Researcher: The target is a GYD domain-containing protein from Acidimicrobiales, possibly just one domain of it, and the binder is an 85-residue minibinder.

Target sequence: MPKAVMFGKYSTEAWKGAVEQGATARETQVRALFESLGASLDGFYMLPGGDWDFMLMVDVPGADTLAAVKKAVSPTGAVVAQDTRVIMTAAEFDASGSGSYNAPNG

Starting binder: MTLEEVYEKFDNANPEERKKLAIEFNKQSGDEMDRRYKSGEYASMSLLRILEEDRLNAKLSRLLYEGDEEGVEEVRKEKIEFYSQ

The two are predicted to dock like this:
């Protein structure tokens, strides 16, 4: 099961809500969402500064999970953008062979 | 909204309107991804191409929200190239 990193940006209102409610409460909510979709949350990190406000490490079983997450969070207005990157260990990279991800290895 | 409508609205929007545009675009992107998954469209696409399109949409949504005019123009060019392939 591939792992992914998801970067997200909060709206101004959602950021203020995270400060008031606490980031731990937000992590609990995010963990429950991923579990309801058959995925697991490996980590939840707030990012001080930069282009993104938080980062998730998650097991993503496939594109259906990614689509479901985007559909679940996009209309709320709390997360205004999220960027997902599949990650792999060095061993997984070596074993993937040529072209599975259209990567420049041949 | 088409991408051309998004860019036109962005150019004509004040900062608060740009934030609303970003939220609407992000919702549209999620709805479209769900639709394409359910219709079987992704079965014929590589995972990397699906994720690259999503990355460009995420970048656009963030830059619309921030009102970053140069960034939006950069993504416009990147998306033109992406869809030309």
């Amino acid at each position: 099961m591939p792992k992914a990193v998801m970067f997200g940006k909060y709206s101004t209102e959602a950021w203020k809500g995270a400060v008031e409610q606490g980031a731990t409460a937000r992590e609990t909510q995010v963990r429950a969402l991923f579990e309801s979709l058959g995925a697991s949350l490996d980590g939840f990190y707030m990012l001080p500064g930069g282009d993104w406000d938080f980062m998730l490490m998650v097991d993503v079983p496939g594109a259906d999970t990614l689509a479901a997450v985007k559909k679940a969070v996009s209309p709320t207005g709390a997360v205004v953008a999220q960027d997902t990157r599949v990650i792999m260990t060095a061993a997984e990279f070596d074993a993937s062979g040529s072209g599975s991800y259209n990567a420049p290895n041949g | 909204m088409t991408l051309e409508e998004v860019y036109e609205k962005f150019d004509n929007a004040n900062p608060e309107e740009r934030k609303k545009l970003a939220i609407e675009f992000n919702k549209q992107s999620g709805d479209e991804m769900d639709r394409r998954y359910k219709s079987g469209e992704y079965a014929s696409m590589s995972l990397l191409r699906i994720l690259e399109e999503d990355r460009l949409n995420a970048k656009l949504s963030r830059l619309l929200y921030e009102g970053d005019e140069e960034g939006v123009e950069e993504v416009r060019k990147e998306k033109i190239e992406f869809y030309s392939q």

What is the site like?

Modeller: The binder's second and third helices cover a target helix bearing Ala63, Asp64, Ala67, Lys70, Lys71 and Ser74, and a strand running from Val80 to Val86. Target Lys9, Asp51 and Trp52 lie alongside. All structures and outcomes here are model predictions, and experiments might show otherwise.

Researcher: How does mutating binder Lys27 to Ala compare with the starting design?

Modeller: It is predicted to bind more tightly and becomes the baseline. In the second helix, Lys27 rests against target Pro75, while alanine touches both Ser74 and Pro75. Binder Ser29 also gains a hydrogen bond to target Lys70. A short side chain may let the helix settle closer.

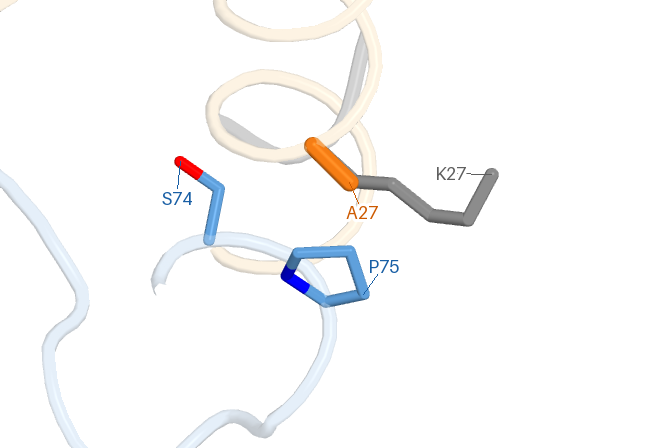
Lys27 to Ala beside target Ser74 and Pro75, with the old side chain gray, the new one orange and target residues blue. Dashes in these pictures mark polar contacts in a single prediction; only those that persist from model to model count as bonds in the text.

Researcher: Is binding preserved with Ile23 to Glu plus Leu51 to Ile?

Modeller: No, predicted binding falls sharply, with no reliable docking arrangement. Ile23, in the second helix, lies against target Gly77 and Val80, and Leu51, in the third, against Val86. Charge or altered branching could spoil these nonpolar contacts, but I can't separate the mutations.

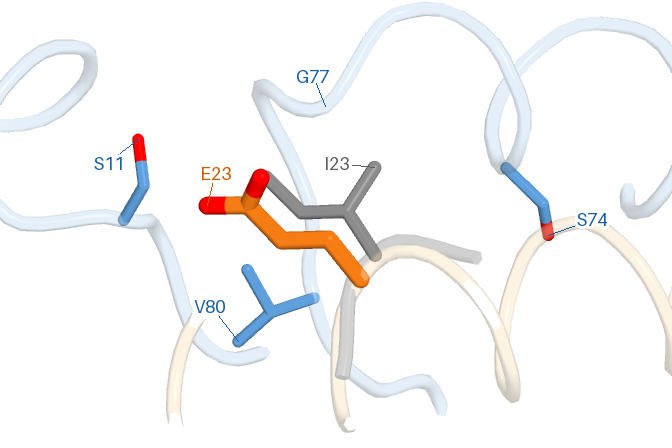
Ile23 to Glu with target Ser11, Ser74, Gly77 and Val80.

Researcher: What is the net effect of Asn26 to Trp?

Modeller: A predicted gain, and we carry it forward. Asn26, in the second helix, hydrogen bonds to target Ser74, Gln82 and the backbone of Val79 and Val80. Tryptophan gives up those bonds and spreads across Lys70, Ser74, Val80, Ala81 and Gln82. Covering the space between the target's helix and strand apparently outweighs polar bonds that water can also supply.

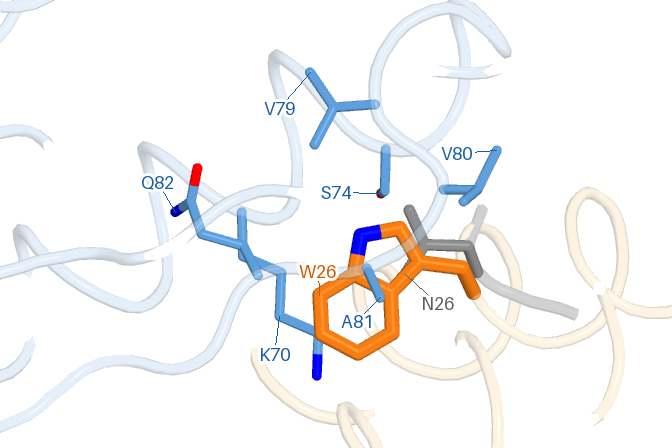
Asn26 to Trp among target Lys70, Ser74 and Val79 through Gln82.

Researcher: What affinity change is expected from Trp26 to Asn together with Tyr42 to Phe?

Modeller: A predicted decrease, so the baseline stays. Asparagine recovers its hydrogen bonds but loses the broad ring packing. Binder position 42, in a loop, makes no lasting target contact with either ring here. Given the previous mutant, removing tryptophan is the likely cause.

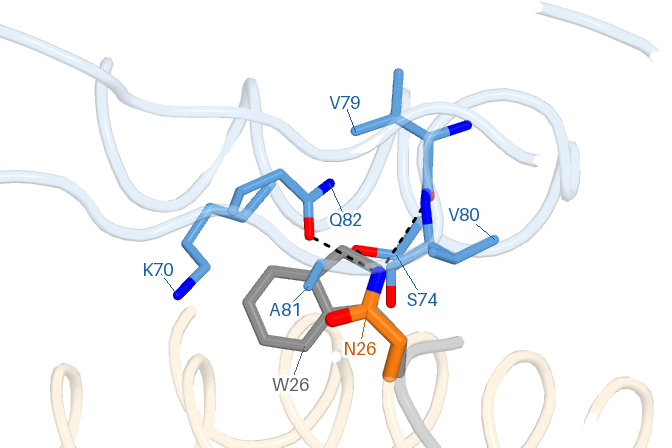
Trp26 to Asn among target Lys70, Ser74 and Val79 through Gln82.

Researcher: I only have budget for mutants that improve binding. Does Met33 to Tyr qualify?

Modeller: It doesn't; predicted binding drops steeply. Met33, in the second helix, sits against target Ala67. Tyrosine touches Lys70 as well, while binder Ile23 loses contact with target Gly77. A rigid ring may fit less well than flexible methionine, despite reaching more of the surface.

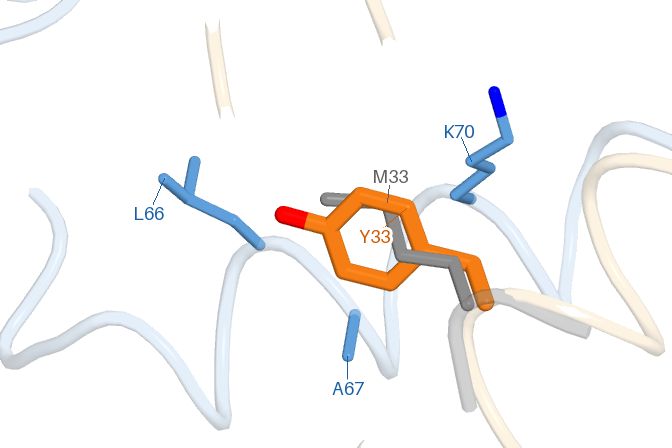
Met33 to Tyr near target Leu66, Ala67 and Lys70.

Researcher: Where does Arg62 to Tyr land relative to the baseline?

Modeller: Far below it in predicted binding. From the third helix, Arg62 lies against target Trp52 and forms a salt bridge with Asp51. Tyrosine still touches both, reaches Lys9 and hydrogen bonds to Asp51, but it is neutral. Those additions seem a poor substitute for the charge pair.

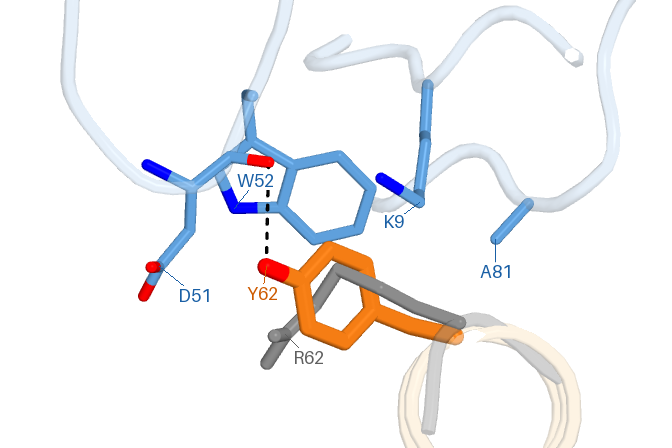
Arg62 to Tyr with target Lys9, Asp51, Trp52 and Ala81.

Researcher: How does the Ser46 to His mutant bind compared with the baseline?

Modeller: Much more weakly, by prediction, and its placement on the target becomes uncertain. Ser46 sits in the loop just before the third helix and has no consistent target contact, so the contacts don't explain this. Serines in such places often cap a helix, which histidine might do less well.

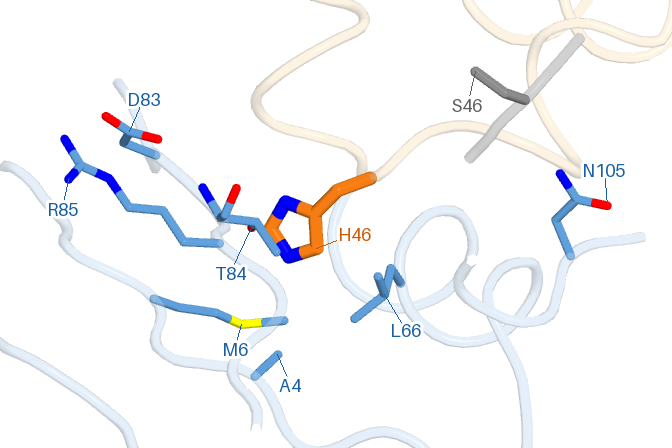
Ser46 to His, overlaid on the earlier design's pose, near target Leu66, Asp83, Thr84, Arg85 and Asn105.

Researcher: Does Arg62 to Val preserve binding?

Modeller: No, it is predicted to be greatly reduced. Valine touches target Lys9 and Trp52 but no longer reaches Asp51, and binder Ile23 and Ala58 lose contact with target Val80 and Asp83, respectively. Both replacements of Arg62 remove the salt bridge, which suggests that its positive charge matters.

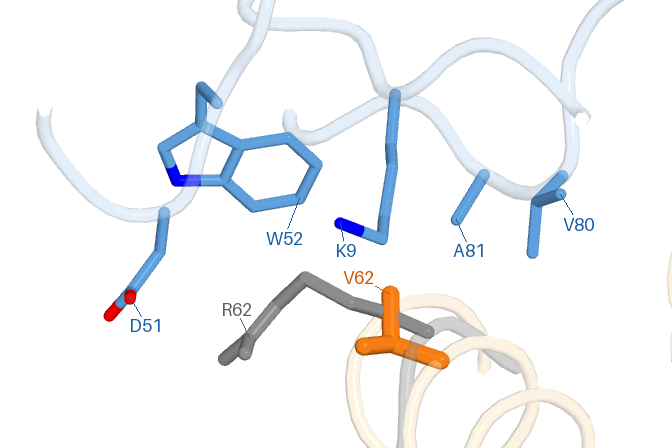
Arg62 to Val with target Lys9, Asp51, Trp52, Val80 and Ala81.

Researcher: What does Leu47 to His do overall?

Modeller: It gives a net loss in predicted binding. Leu47, at the start of the third helix, only brushes target Ala63 and Val86, and histidine keeps just the Ala63 contact. A more polar side chain may suit this nonpolar edge less well, though such faint contacts are thin evidence.

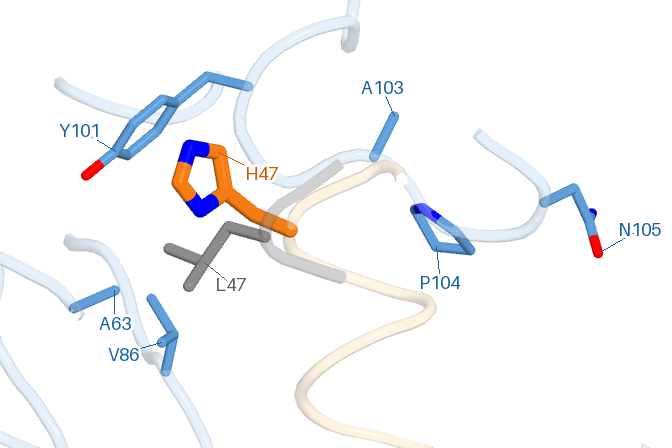
Leu47 to His near target Ala63, Val86, Tyr101 and Ala103 through Asn105.

Researcher: How should affinity change with Tyr37 to Arg plus Tyr42 to Phe?

Modeller: It is predicted to increase, and this pair joins the baseline. Tyr37, in the second helix, touches target Asp64, while arginine lies along both Asp64 and Ala67. Phe42 now settles on Ala63 and Ala67, where Tyr42 had no stable contact. Positive charge near an aspartate and a nonpolar ring on alanines both make sense. Phe42 made no such contact in the earlier mutant, so the mutations may cooperate, but neither is tested alone.

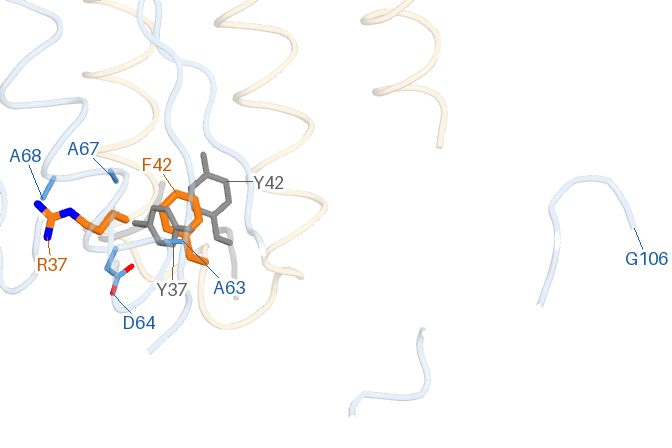
Tyr37 to Arg and Tyr42 to Phe with target Ala63, Asp64, Ala67 and Ala68.

Researcher: Does Met33 to Phe earn a place in my budget?

Modeller: No, predicted binding goes down. Phenylalanine keeps methionine's current contacts with target Leu66 and Ala67 and adds Lys70, but binder Trp26 and Ser29 lose their hold on that lysine. Binder Arg37 gains a salt bridge to target Asp64, and the bridge to target Lys71 shifts from Asp31 to Asp34, evidently without compensating. As with tyrosine, the ring may be too bulky here.

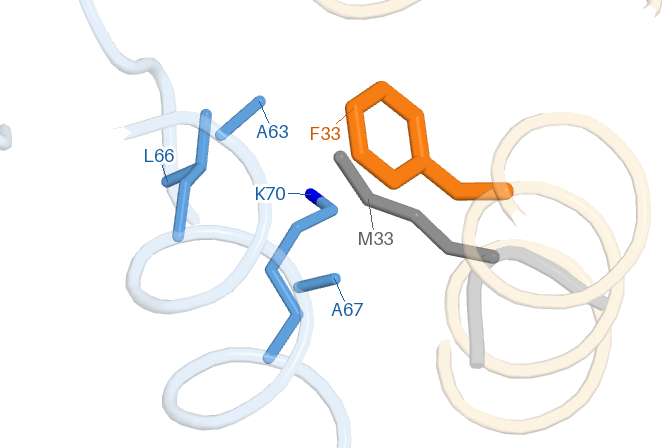
Met33 to Phe with target Ala63, Leu66, Ala67 and Lys70.

Researcher: Where does Asp54 to Leu stand against the baseline?

Modeller: Far below it in the predictions, with no dependable bound arrangement. Asp54, in the third helix, forms a salt bridge with target Lys70. Leucine cannot, and probably leaves that lysine's charge poorly satisfied within the interface.

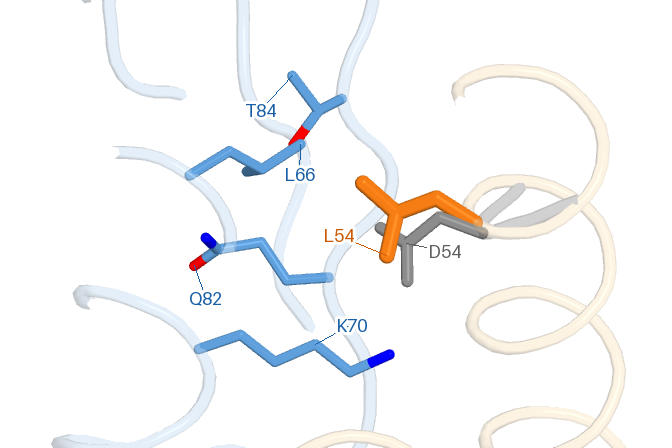
Asp54 to Leu, overlaid on the earlier design's pose, with target Leu66, Lys70, Gln82 and Thr84.

Researcher: How does Ala58 to Met compare?

Modeller: It is predicted to bind far more weakly, and where it docks is unclear. Ala58, in the third helix, sits directly against target Gln82 and Asp83. There is probably no room for a long side chain where the helix meets this strand.

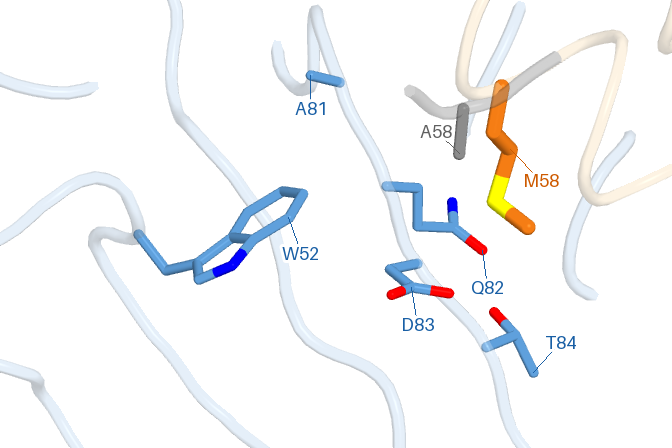
Ala58 to Met beside target Trp52 and Ala81 through Thr84.

Researcher: Is binding retained with Ala27 to Val?

Modeller: Yes, it is essentially preserved in the predictions, and we keep alanine. In this baseline Ala27 only grazes target Ser74 and Pro75, while valine rests more firmly on Ser74. The position seems to accept either small nonpolar residue, with no reward for the extra contact.

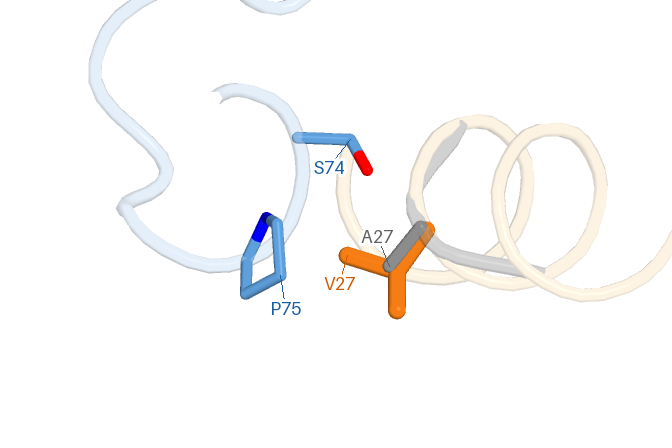
Ala27 to Val beside target Ser74 and Pro75.

Researcher: What is the net result of Phe42 to Arg?

Modeller: A large predicted loss, and no convincing placement on the target. Binder Phe42 covers target Ala63 and Ala67. Those methyl groups offer little to a charged side chain, which may explain the loss even with target Asp64 nearby.

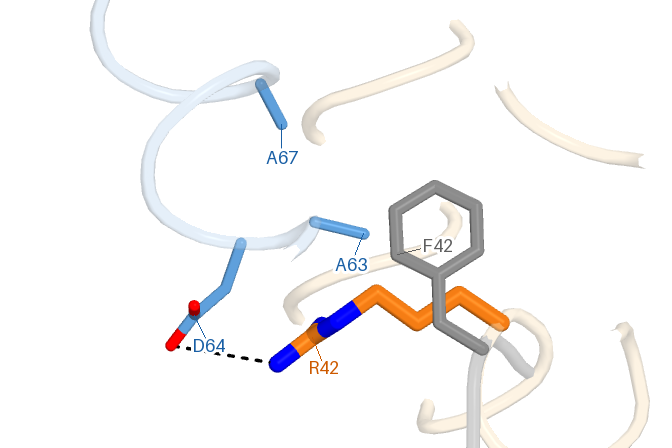
Phe42 to Arg with target Ala63, Asp64 and Ala67.

Researcher: What do you expect for affinity from Ala22 to Tyr with Gly30 to Ala?

Modeller: A large predicted decrease, with the docking left uncertain. Both sit in the second helix, where Ala22 skims target Val80 and Gly30 lies just over Lys70, Lys71 and Ser74. Added bulk at either could hold the helix away from the target, and I can't say which is responsible.

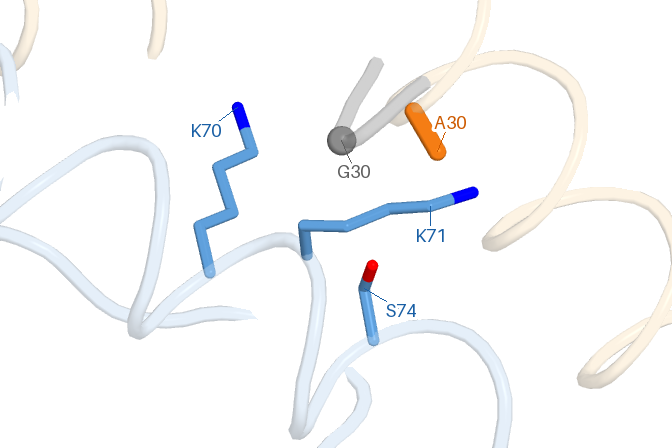
Gly30 to Ala, overlaid on the earlier design's pose, with target Lys70, Lys71 and Ser74.

Researcher: Would Met33 to Phe combined with Ser61 to Ala qualify for my budget?

Modeller: It wouldn't; predicted binding falls heavily. Phe33 rearranges the contacts around target Lys70 as before. Ser61, in the third helix, hydrogen bonds to the backbone of target Val80, whereas alanine merely brushes Val80 and Ala81. The drop is larger than with Phe33 alone, suggesting that the serine's bond contributes.

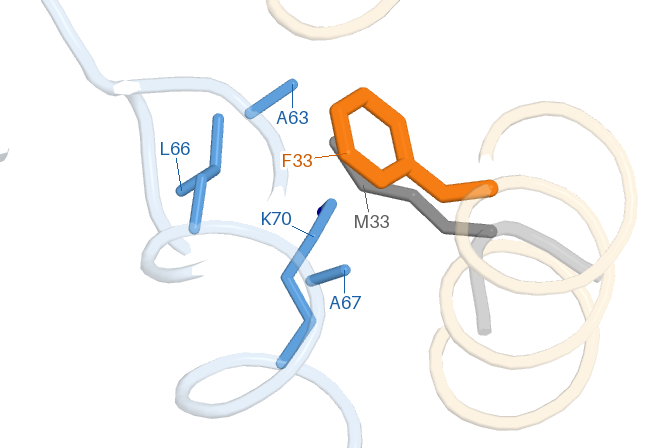
Met33 to Phe with target Ala63, Leu66, Ala67 and Lys70.

Researcher: Which design is best overall?

Modeller: The one carrying Asn26 to Trp, Lys27 to Ala, Tyr37 to Arg and Tyr42 to Phe. It is predicted to bind far better than the starting design, with a confidently modelled interface.

Final binder: MTLEEVYEKFDNANPEERKKLAIEFWAQSGDEMDRRRKSGEFASMSLLRILEEDRLNAKLSRLLYEGDEEGVEEVRKEKIEFYSQ

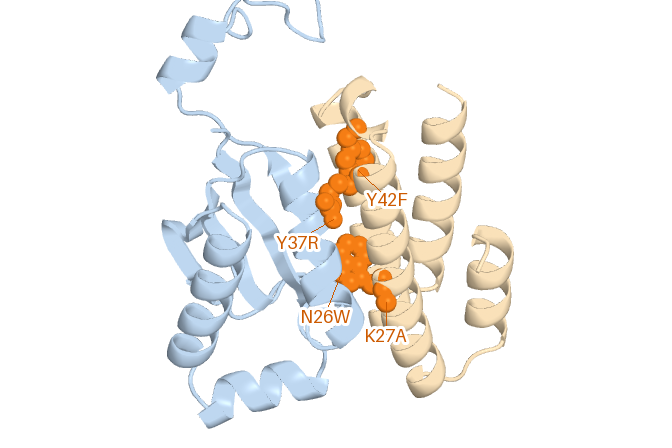
The whole final complex, with the target pale blue, the binder pale orange and side chains that differ from the start as orange spheres.

Researcher: So what does this target want from a binder?

Modeller: The predictions favor tryptophan at binder position 26, spanning the target's helix and strand, a small nonpolar residue at 27, and flexible methionine at 33. Arg37 and Phe42 are favored as a pair over target Ala63, Asp64 and Ala67. Among polar contacts, they favor Asp54 opposite target Lys70, Arg62 opposite Asp51, and probably Ser61 bonding to the Val80 backbone. Position 58 appears to need a small side chain.

They disfavor aromatic rings at 33, neutral replacements at 54 or 62, arginine at 42, and histidine at 46 or 47. Binder Ala22, Ile23, Gly30 and Leu51 are safest left alone, although that evidence comes only from paired mutations. Extra contacts do not guarantee better predicted binding here, especially when they cost a salt bridge or displace a neighbor.